# Designing a minibinder against a Hericium alpestre DUF5648 protein

The target is a DUF5648 domain-containing protein from Hericium alpestre.

Target sequence: MKGFPIVFAFIIYITSQSLASPAVKNNVRVFRSNSYMTHYYTIDPSQMETWITSMQGQSQGDTALVFGTLQPLTTPVFAVHNSDADFIYTTSSDEVNTLVAEGWVDLGIYWYAFTAQVCDSVPLYVVDNPTMTDHLYATNSTERDVAISSQGYVDEGIAMYVLPLSD

Starting binder sequence: MRTPAQQRELEQLEREIDDFRRRGARMSEEEREAFFERRLARLIELNAEASSSQIHSLFIRLIAAFDRLQ

Predicted complex (target, then binder):
Amino acid sequence: MKGFPIVFAFIIYITSQSLASPAVKNNVRVFRSNSYMTHYYTIDPSQMETWITSMQGQSQGDTALVFGTLQPLTTPVFAVHNSDADFIYTTSSDEVNTLVAEGWVDLGIYWYAFTAQVCDSVPLYVVDNPTMTDHLYATNSTERDVAISSQGYVDEGIAMYVLPLSD
Amino acid sequence: MRTPAQQRELEQLEREIDDFRRRGARMSEEEREAFFERRLARLIELNAEASSSQIHSLFIRLIAAFDRLQ
Repeated sequence: MKGFPIVFAFIIYITSQSLASPAVKNNVRVFRSNSYMTHYYTIDPSQMETWITSMQGQSQGDTALVFGTLQPLTTPVFAVHNSDADFIYTTSSDEVNTLVAEGWVDLGIYWYAFTAQVCDSVPLYVVDNPTMTDHLYATNSTERDVAISSQGYVDEGIAMYVLPLSD
Repeated sequence: MRTPAQQRELEQLEREIDDFRRRGARMSEEEREAFFERRLARLIELNAEASSSQIHSLFIRLIAAFDRLQ
């Protein structure tokens, strides 16, 4: 056997995680440029601050809770970006590969989330406005519906499952 | 409309940022910080003159690359 068996390493990893403090939930922070209609998302408060100071935009608050590290039942969420200032956040590495082949830039893993409605998770809906080159992510179905009916967005279903914001 | 000189500068910045993303791990921490500060400052100046989605994209790529290398 070359190196450490994958099954053995996985068991050790799981056992180590069960002895750790409860997983930290991270806010998905929303940025919007003053000059563009596009939405950018991050869990990193330092990245948000740098976006605001560099690109003259504003925080639009938080939209969901996710994880900054791999957790049981979660999967990596990749961010990809293009020169029209559009972002796509996806759990599908196949989608990342397709977008990269089309000229998008793979920015790596931005957070971890669920692919199914487990652990009291809720859908994170995605809508796309091709004219404005924008993807909007929201747990609030009223926000999704308004984007579709009034703001020129097309429904693209559920991107991932996330935790609802705490009060 | 951008001048040919402005377009050449944006293309050069794009290449430098792409190279930084690919090879920045080979730089010292001090070199990475200097690269980041210099190019971020230049992008801020260019954006103040005439904002564009291309400049916005370069911000995103530079910031993401630097964060990954820390």

All structures and effects on binding described here are computed, and none has been tested by experiment.

## Variant 1

Q: In the starting binder, the first parent sequence, I44 on helix 2 rests against target S54. What does I44Y do?

A: It is predicted to destabilize the complex and is not kept. The variant cannot be placed reliably on the target, so its contacts are unknown. The ring may be too bulky here.

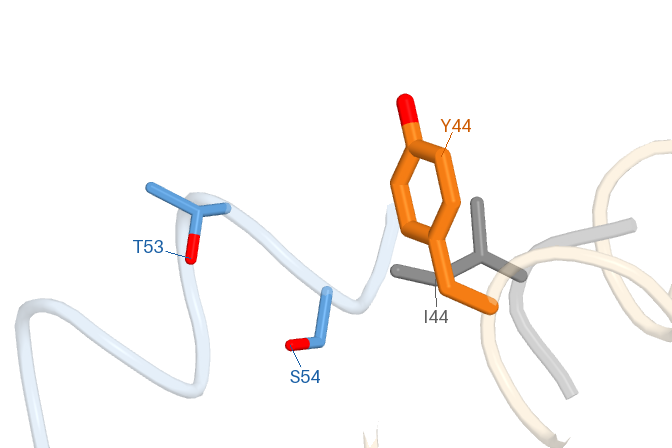
I44Y near target T53 and S54, with the old side chain gray, the new one orange and target residues blue. Dashes in these pictures mark polar contacts in a single prediction; some don't hold up in repeat predictions, and the text doesn't count them.

## Variant 2

Q: Binder N47, also on helix 2, only grazes target S54 and M55. How does N47V fare?

A: The calculation strongly disfavors it and finds no dependable binding mode. Such light contacts do not explain so large an effect.

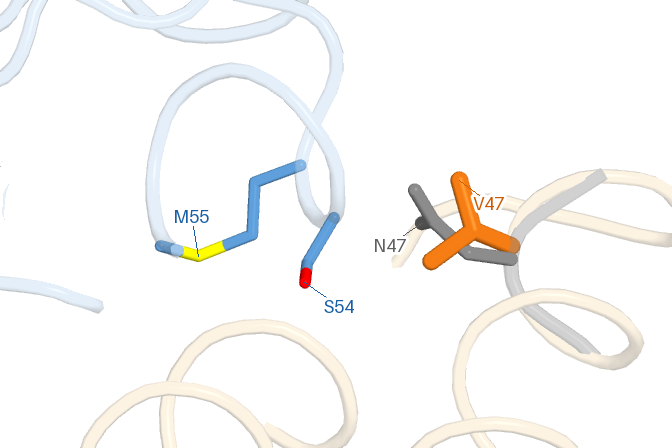
N47V overlaid on the parent's pose, beside target S54 and M55.

## Variant 3

Q: Binder S52, in the loop before helix 3, hydrogen-bonds through its backbone to target Y36. What follows from S52A?

A: The mutation is predicted to be very damaging, and the binder's placement becomes uncertain. Alanine could make the same backbone bond, so the serine hydroxyl may help shape the loop.

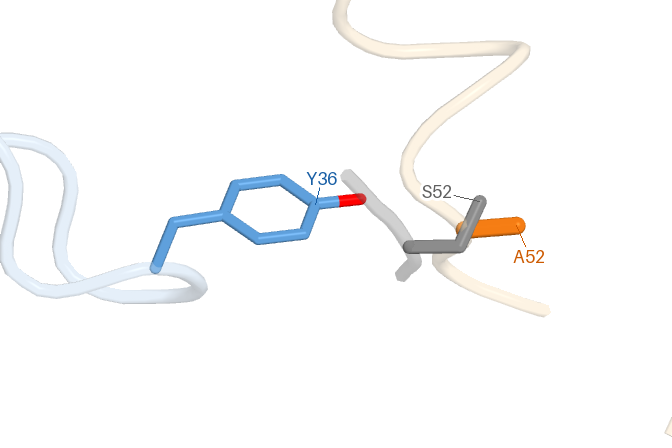
S52A beside target Y36.

## Variant 4

Q: The neighboring loop residue, binder S51, also hydrogen-bonds to target Y36. What is the effect of S51I?

A: It is predicted to destabilize the complex greatly, and no trustworthy arrangement emerges. An isoleucine side chain cannot hydrogen-bond, which probably costs the loop a polar anchor.

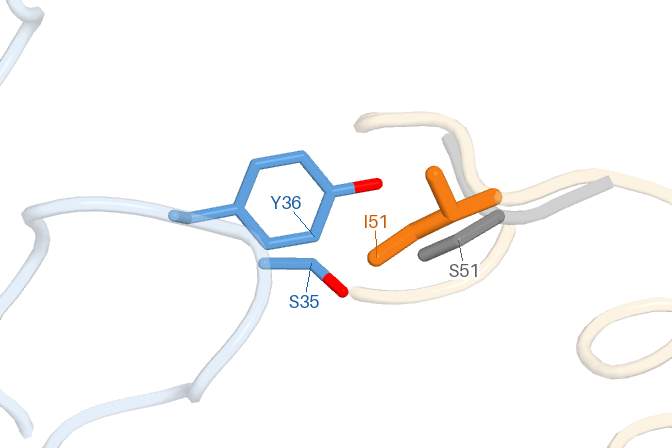
S51I superimposed on the parent's pose, with target S35 and Y36.

## Variant 5

Q: On helix 3, binder I60 nestles among target Y40, W51, M55, H81 and F87. What happens with I60T?

A: This variant is heavily disfavored by the calculation, with its contacts unresolved. Threonine is smaller and more polar, and likely fills this largely aromatic pocket poorly.

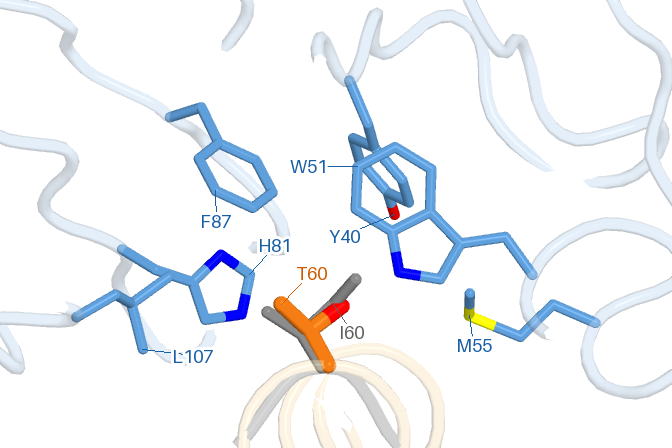
I60T overlaid on the parent's pose, among target Y40, W51, M55, H81 and F87.

## Variant 6

Q: Binder F59 on helix 3 lies against target S54 and M55. F59Y adds a hydroxyl to its ring: with what result?

A: The addition is predicted to be highly damaging. The model offers no reliable geometry, but the longer, more polar ring may be hard to accommodate.

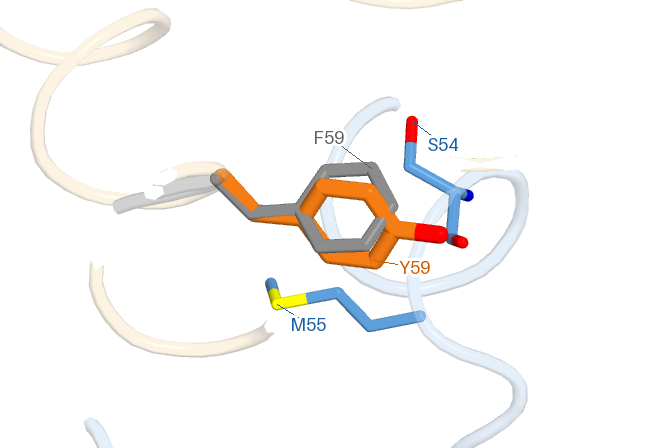
F59Y laid onto the parent's pose, beside target S54 and M55.

## Variant 7

Q: Binder S53 begins helix 3, touching target Y36 and D84. It hydrogen-bonds to the backbone of target S83 and, through its own backbone, to Y36. How does S53F compare?

A: It is disfavored by the calculation, and its position on the target is unclear. A rigid ring without hydrogen-bonding groups may fit this polar edge badly.

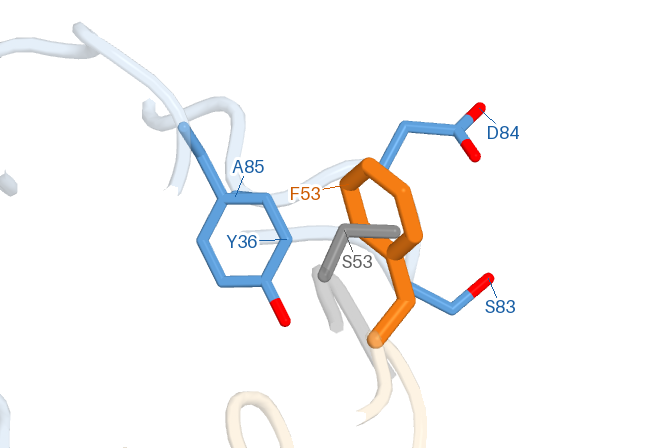
S53F with target Y36, S83, D84 and A85.

## Variant 8

Q: On helix 3, binder S57 hydrogen-bonds to target H81 and touches S83, while binder F59 meets target S54 and M55. What does S57N/F59S do?

A: The pair is predicted to destabilize the complex severely, leaving no credible docking. Crowding at 57 or lost nonpolar surface at 59 could contribute, but this variant cannot separate them.

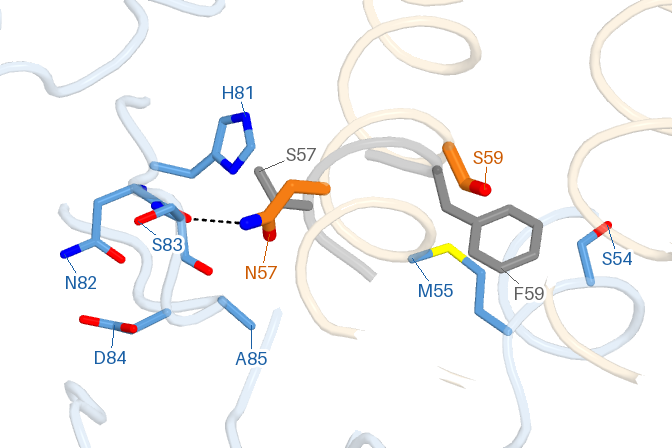
S57N/F59S near target S54, M55, H81 and S83.

## Variant 9

Q: Binder S57 sits close against target H81 and S83. What comes of S57Y?

A: The calculation strongly disfavors tyrosine and cannot settle where the binder lies. A large ring probably has too little room to reproduce serine's hydrogen bond to target H81.

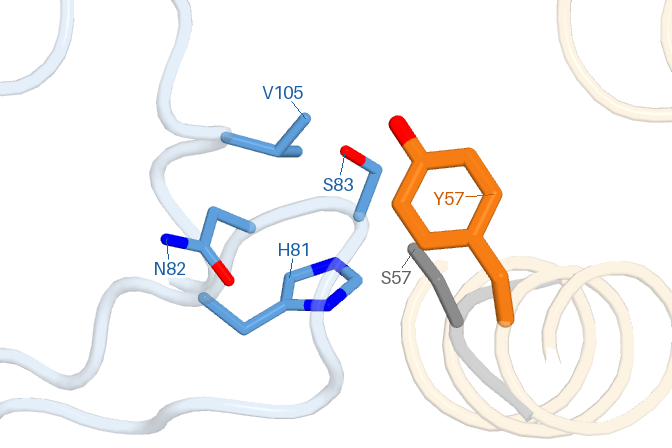
S57Y with target H81, N82, S83 and V105.

## Variant 10

Q: What does F59S do alone, replacing the binder ring that covers target S54 and M55?

A: It is predicted to be damaging, so the starting binder remains the parent sequence. The new contacts are uncertain, but serine presumably sacrifices packing against the methionine. S57N/F59S fares worse still, suggesting that S57N adds its own cost.

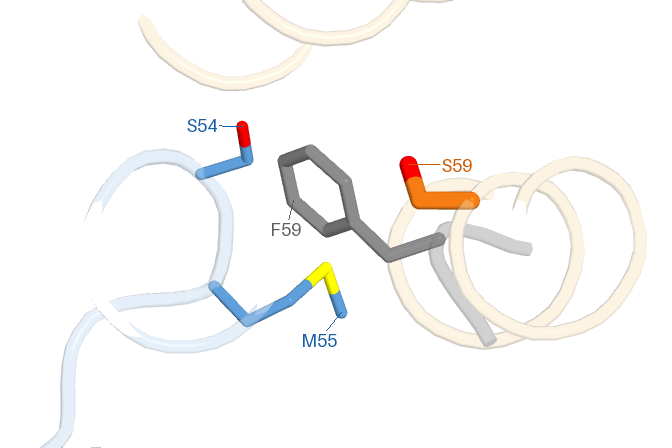
F59S beside target S54 and M55.

## Variant 11

Q: Binder S53 contacts target Y36, S83 and D84. One turn along helix 3, binder H56 leans on target Y36 and M55 and hydrogen-bonds to Y40. What is the effect of S53P/H56E?

A: The pair is predicted to stabilize the complex greatly, and this variant becomes the parent sequence. P53 gives up serine's hydrogen bonds but still touches target Y36 and D84. E56 keeps histidine's partners and adds a hydrogen bond to target S33. Elsewhere, binder R21 on helix 1 now meets target V105.

Proline often suits the first turn of a helix, and a carboxylate can accept hydrogen bonds from two hydroxyls. Either could explain the gain, but neither mutation is tested alone.

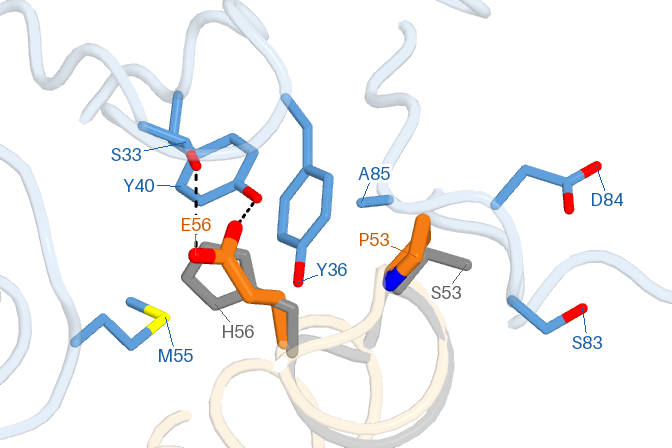
S53P/H56E with target S33, Y36, Y40, M55 and D84.

## Variant 12

Q: In the new parent sequence, binder F59 still rests on target S54 and M55. How does F59L fare?

A: Leucine is predicted to be advantageous and is carried forward. It touches the same target residues, although binder I60 loses contact with target W51. Leucine may supply the nonpolar surface that serine lacks while fitting more easily than an aromatic ring.

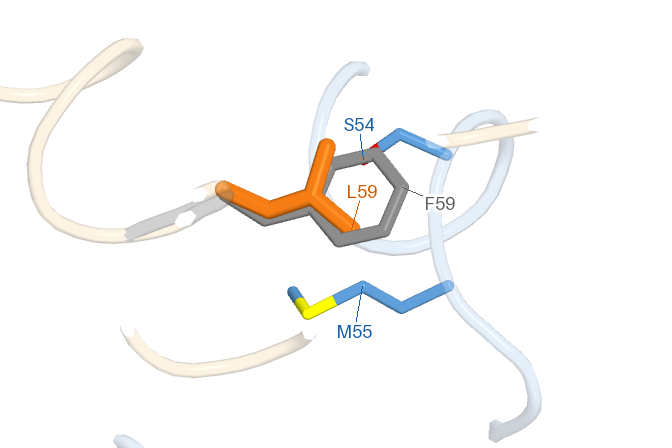
F59L beside target S54 and M55.

## Variant 13

Q: Binder E56 hydrogen-bonds to target S33 and Y40, and binder I60 sits among target Y40, M55, H81 and F87. What happens with E56N/I60T?

A: Together they are predicted to be very damaging, and the bound arrangement is unresolved. I60T is already costly alone in the starting binder. Asparagine may be too short to reach both hydroxyls, but its share is unknown.

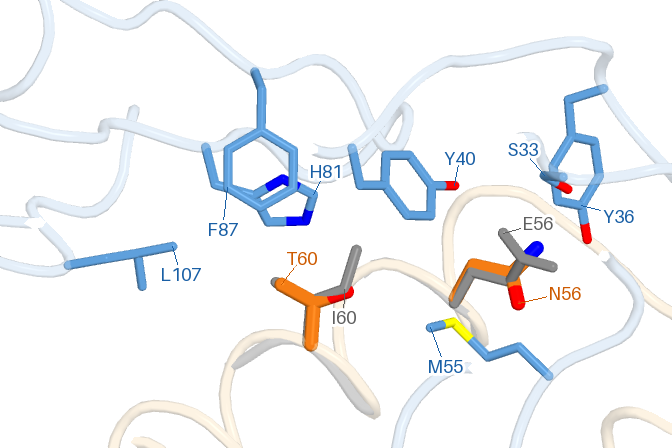
E56N/I60T overlaid on the parent's pose, with target S33, Y40, M55, H81 and F87.

## Variant 14

Q: Binder L59 contacts target S54 and M55. What does L59Y do in this background?

A: It is strongly disfavored by the calculation. Y59 retains both contacts and adds a hydrogen bond to the backbone of target S54. However, binder I44 loses its contact with S54, and binder S51 loses its hydrogen bond to target Y36. Making room for the ring seems to disturb the surrounding interface, outweighing the new bond.

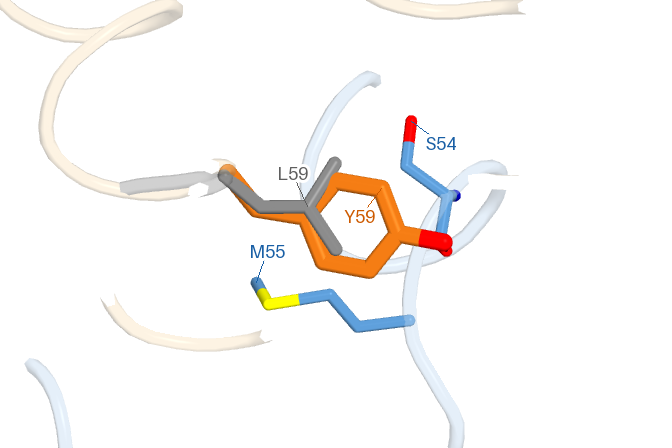
L59Y beside target S54 and M55.

## Variant 15

Q: Near the end of helix 3, binder D67 hydrogen-bonds to target Q47 and lies near the like-charged target D44. Binder R68 brushes target D106, L107 and G108. What follows from D67N/R68K?

A: The pair is predicted to be tolerated, with no clear change, and the parent sequence is retained. N67 only skims target D44 and Q47, while K68 has no consistent partner. Relief of charge repulsion may offset the lost hydrogen bond, or this end may simply matter little.

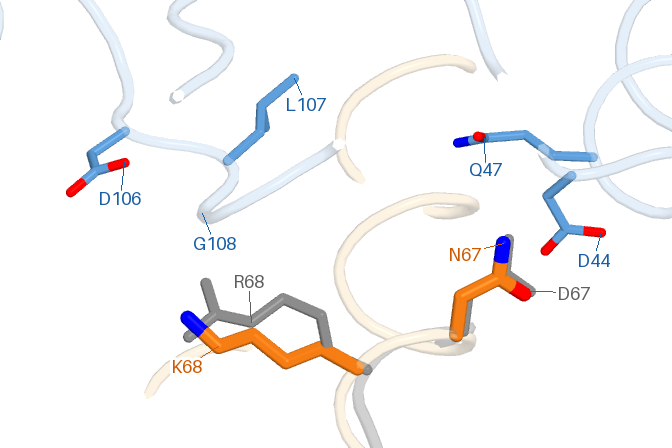
D67N/R68K with target D44, Q47, D106, L107 and G108.

## Variant 16

Q: Binder I44 on helix 2 touches target S54. What results from swapping it for its isomer in I44L?

A: The swap is predicted to destabilize the complex. L44 still touches target S54, so the contacts do not explain the loss. Taken with I44Y, it suggests a preference for isoleucine's particular shape.

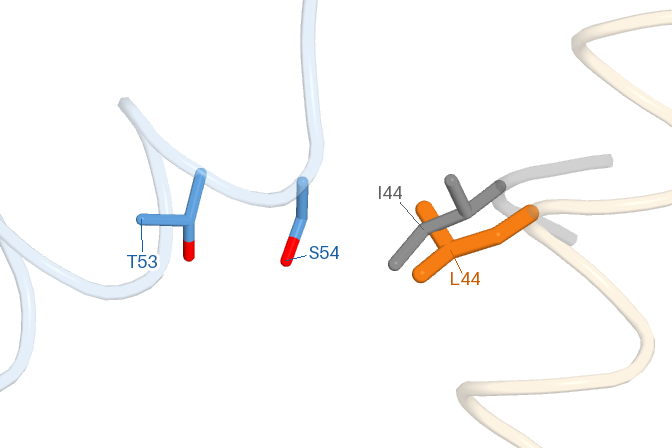
I44L near target T53 and S54.

## Variant 17

Q: Binder N47 on helix 2 now makes a backbone hydrogen bond to target Q56, and binder I63 on helix 3 lies against target T50 and W51. How does N47G/I63F compare?

A: The calculation disfavors it by a wide margin and yields no reliable placement. Glycine could loosen helix 2, and phenylalanine could crowd target W51, but neither can be singled out.

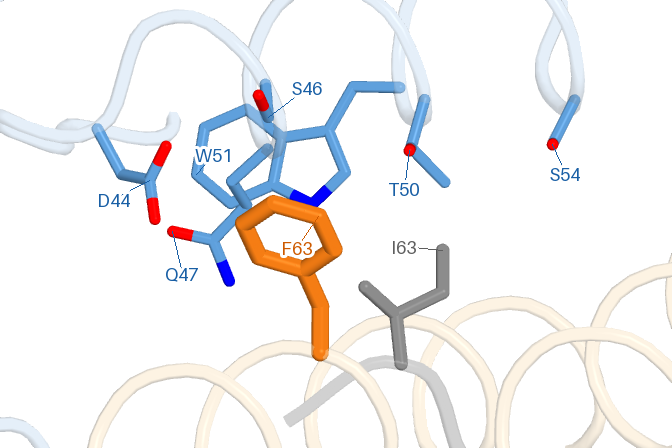
The I63F mutation, with target Q47, T50, W51 and S54.

## Variant 18

Q: Binder E56 hydrogen-bonds to target S33 and Y40 while resting against Y36 and M55. What does E56Q do?

A: Glutamine is predicted to be damaging, although it keeps all those contacts. The likely difference is charge, since a carboxylate generally accepts stronger hydrogen bonds from hydroxyls than a neutral amide does.

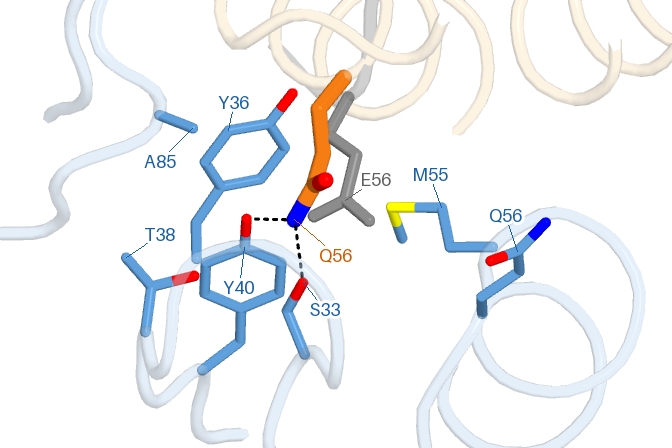
E56Q with target S33, Y36, Y40 and M55.

## Variant 19

Q: At the start of helix 3, binder P53 sits against target Y36 and D84. What is the effect of P53R?

A: Arginine is favored by the calculation and is kept. It preserves both contacts and restores the hydrogen bond from its backbone to target Y36. It also hydrogen-bonds to target T133 and to the backbones of target D84 and M132, while binder R61 gains contact with target H81. Arginine's flexible stem and polar tip probably reach partners that serine, proline and phenylalanine cannot engage.

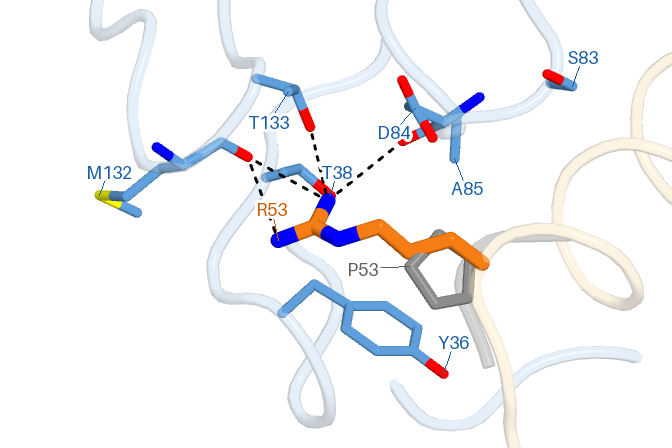
P53R with target Y36, D84, M132 and T133.

## The resulting design

The best design overall carries S53R/H56E/F59L and is predicted to form a far more stable complex than the starting binder.

Final binder sequence: MRTPAQQRELEQLEREIDDFRRRGARMSEEEREAFFERRLARLIELNAEASSRQIESLLIRLIAAFDRLQ

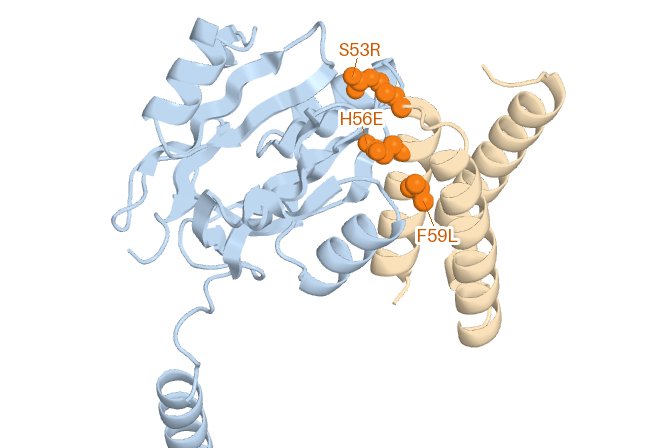
The whole final complex, with the target pale blue, the binder pale orange and side chains that differ from the start as orange spheres.

## What this target wants from a binder

The predictions favor an interface carried by binder helix 3 and the loop before it. At its nonpolar center, they favor isoleucine at 60, among target Y40, M55, H81 and F87, and leucine at 59, against target S54 and M55. Isoleucine at 44 supports this patch from helix 2.

Around that center, the calculation prefers specific polar groups: glutamate at 56 for target S33 and Y40, arginine at 53 reaching target D84, M132 and T133, and a small serine at 57 beside target H81. Serines at 51 and 52 suit the loop that meets target Y36. Binder positions 67 and 68 appear more permissive, judging from a single conservative pair of mutations.

The predictions argue against aromatic rings at binder positions 44, 53, 57 and 59, small polar side chains at 59 or 60, neutral amides at 56, valine at 47, and nonpolar replacements for the loop serines.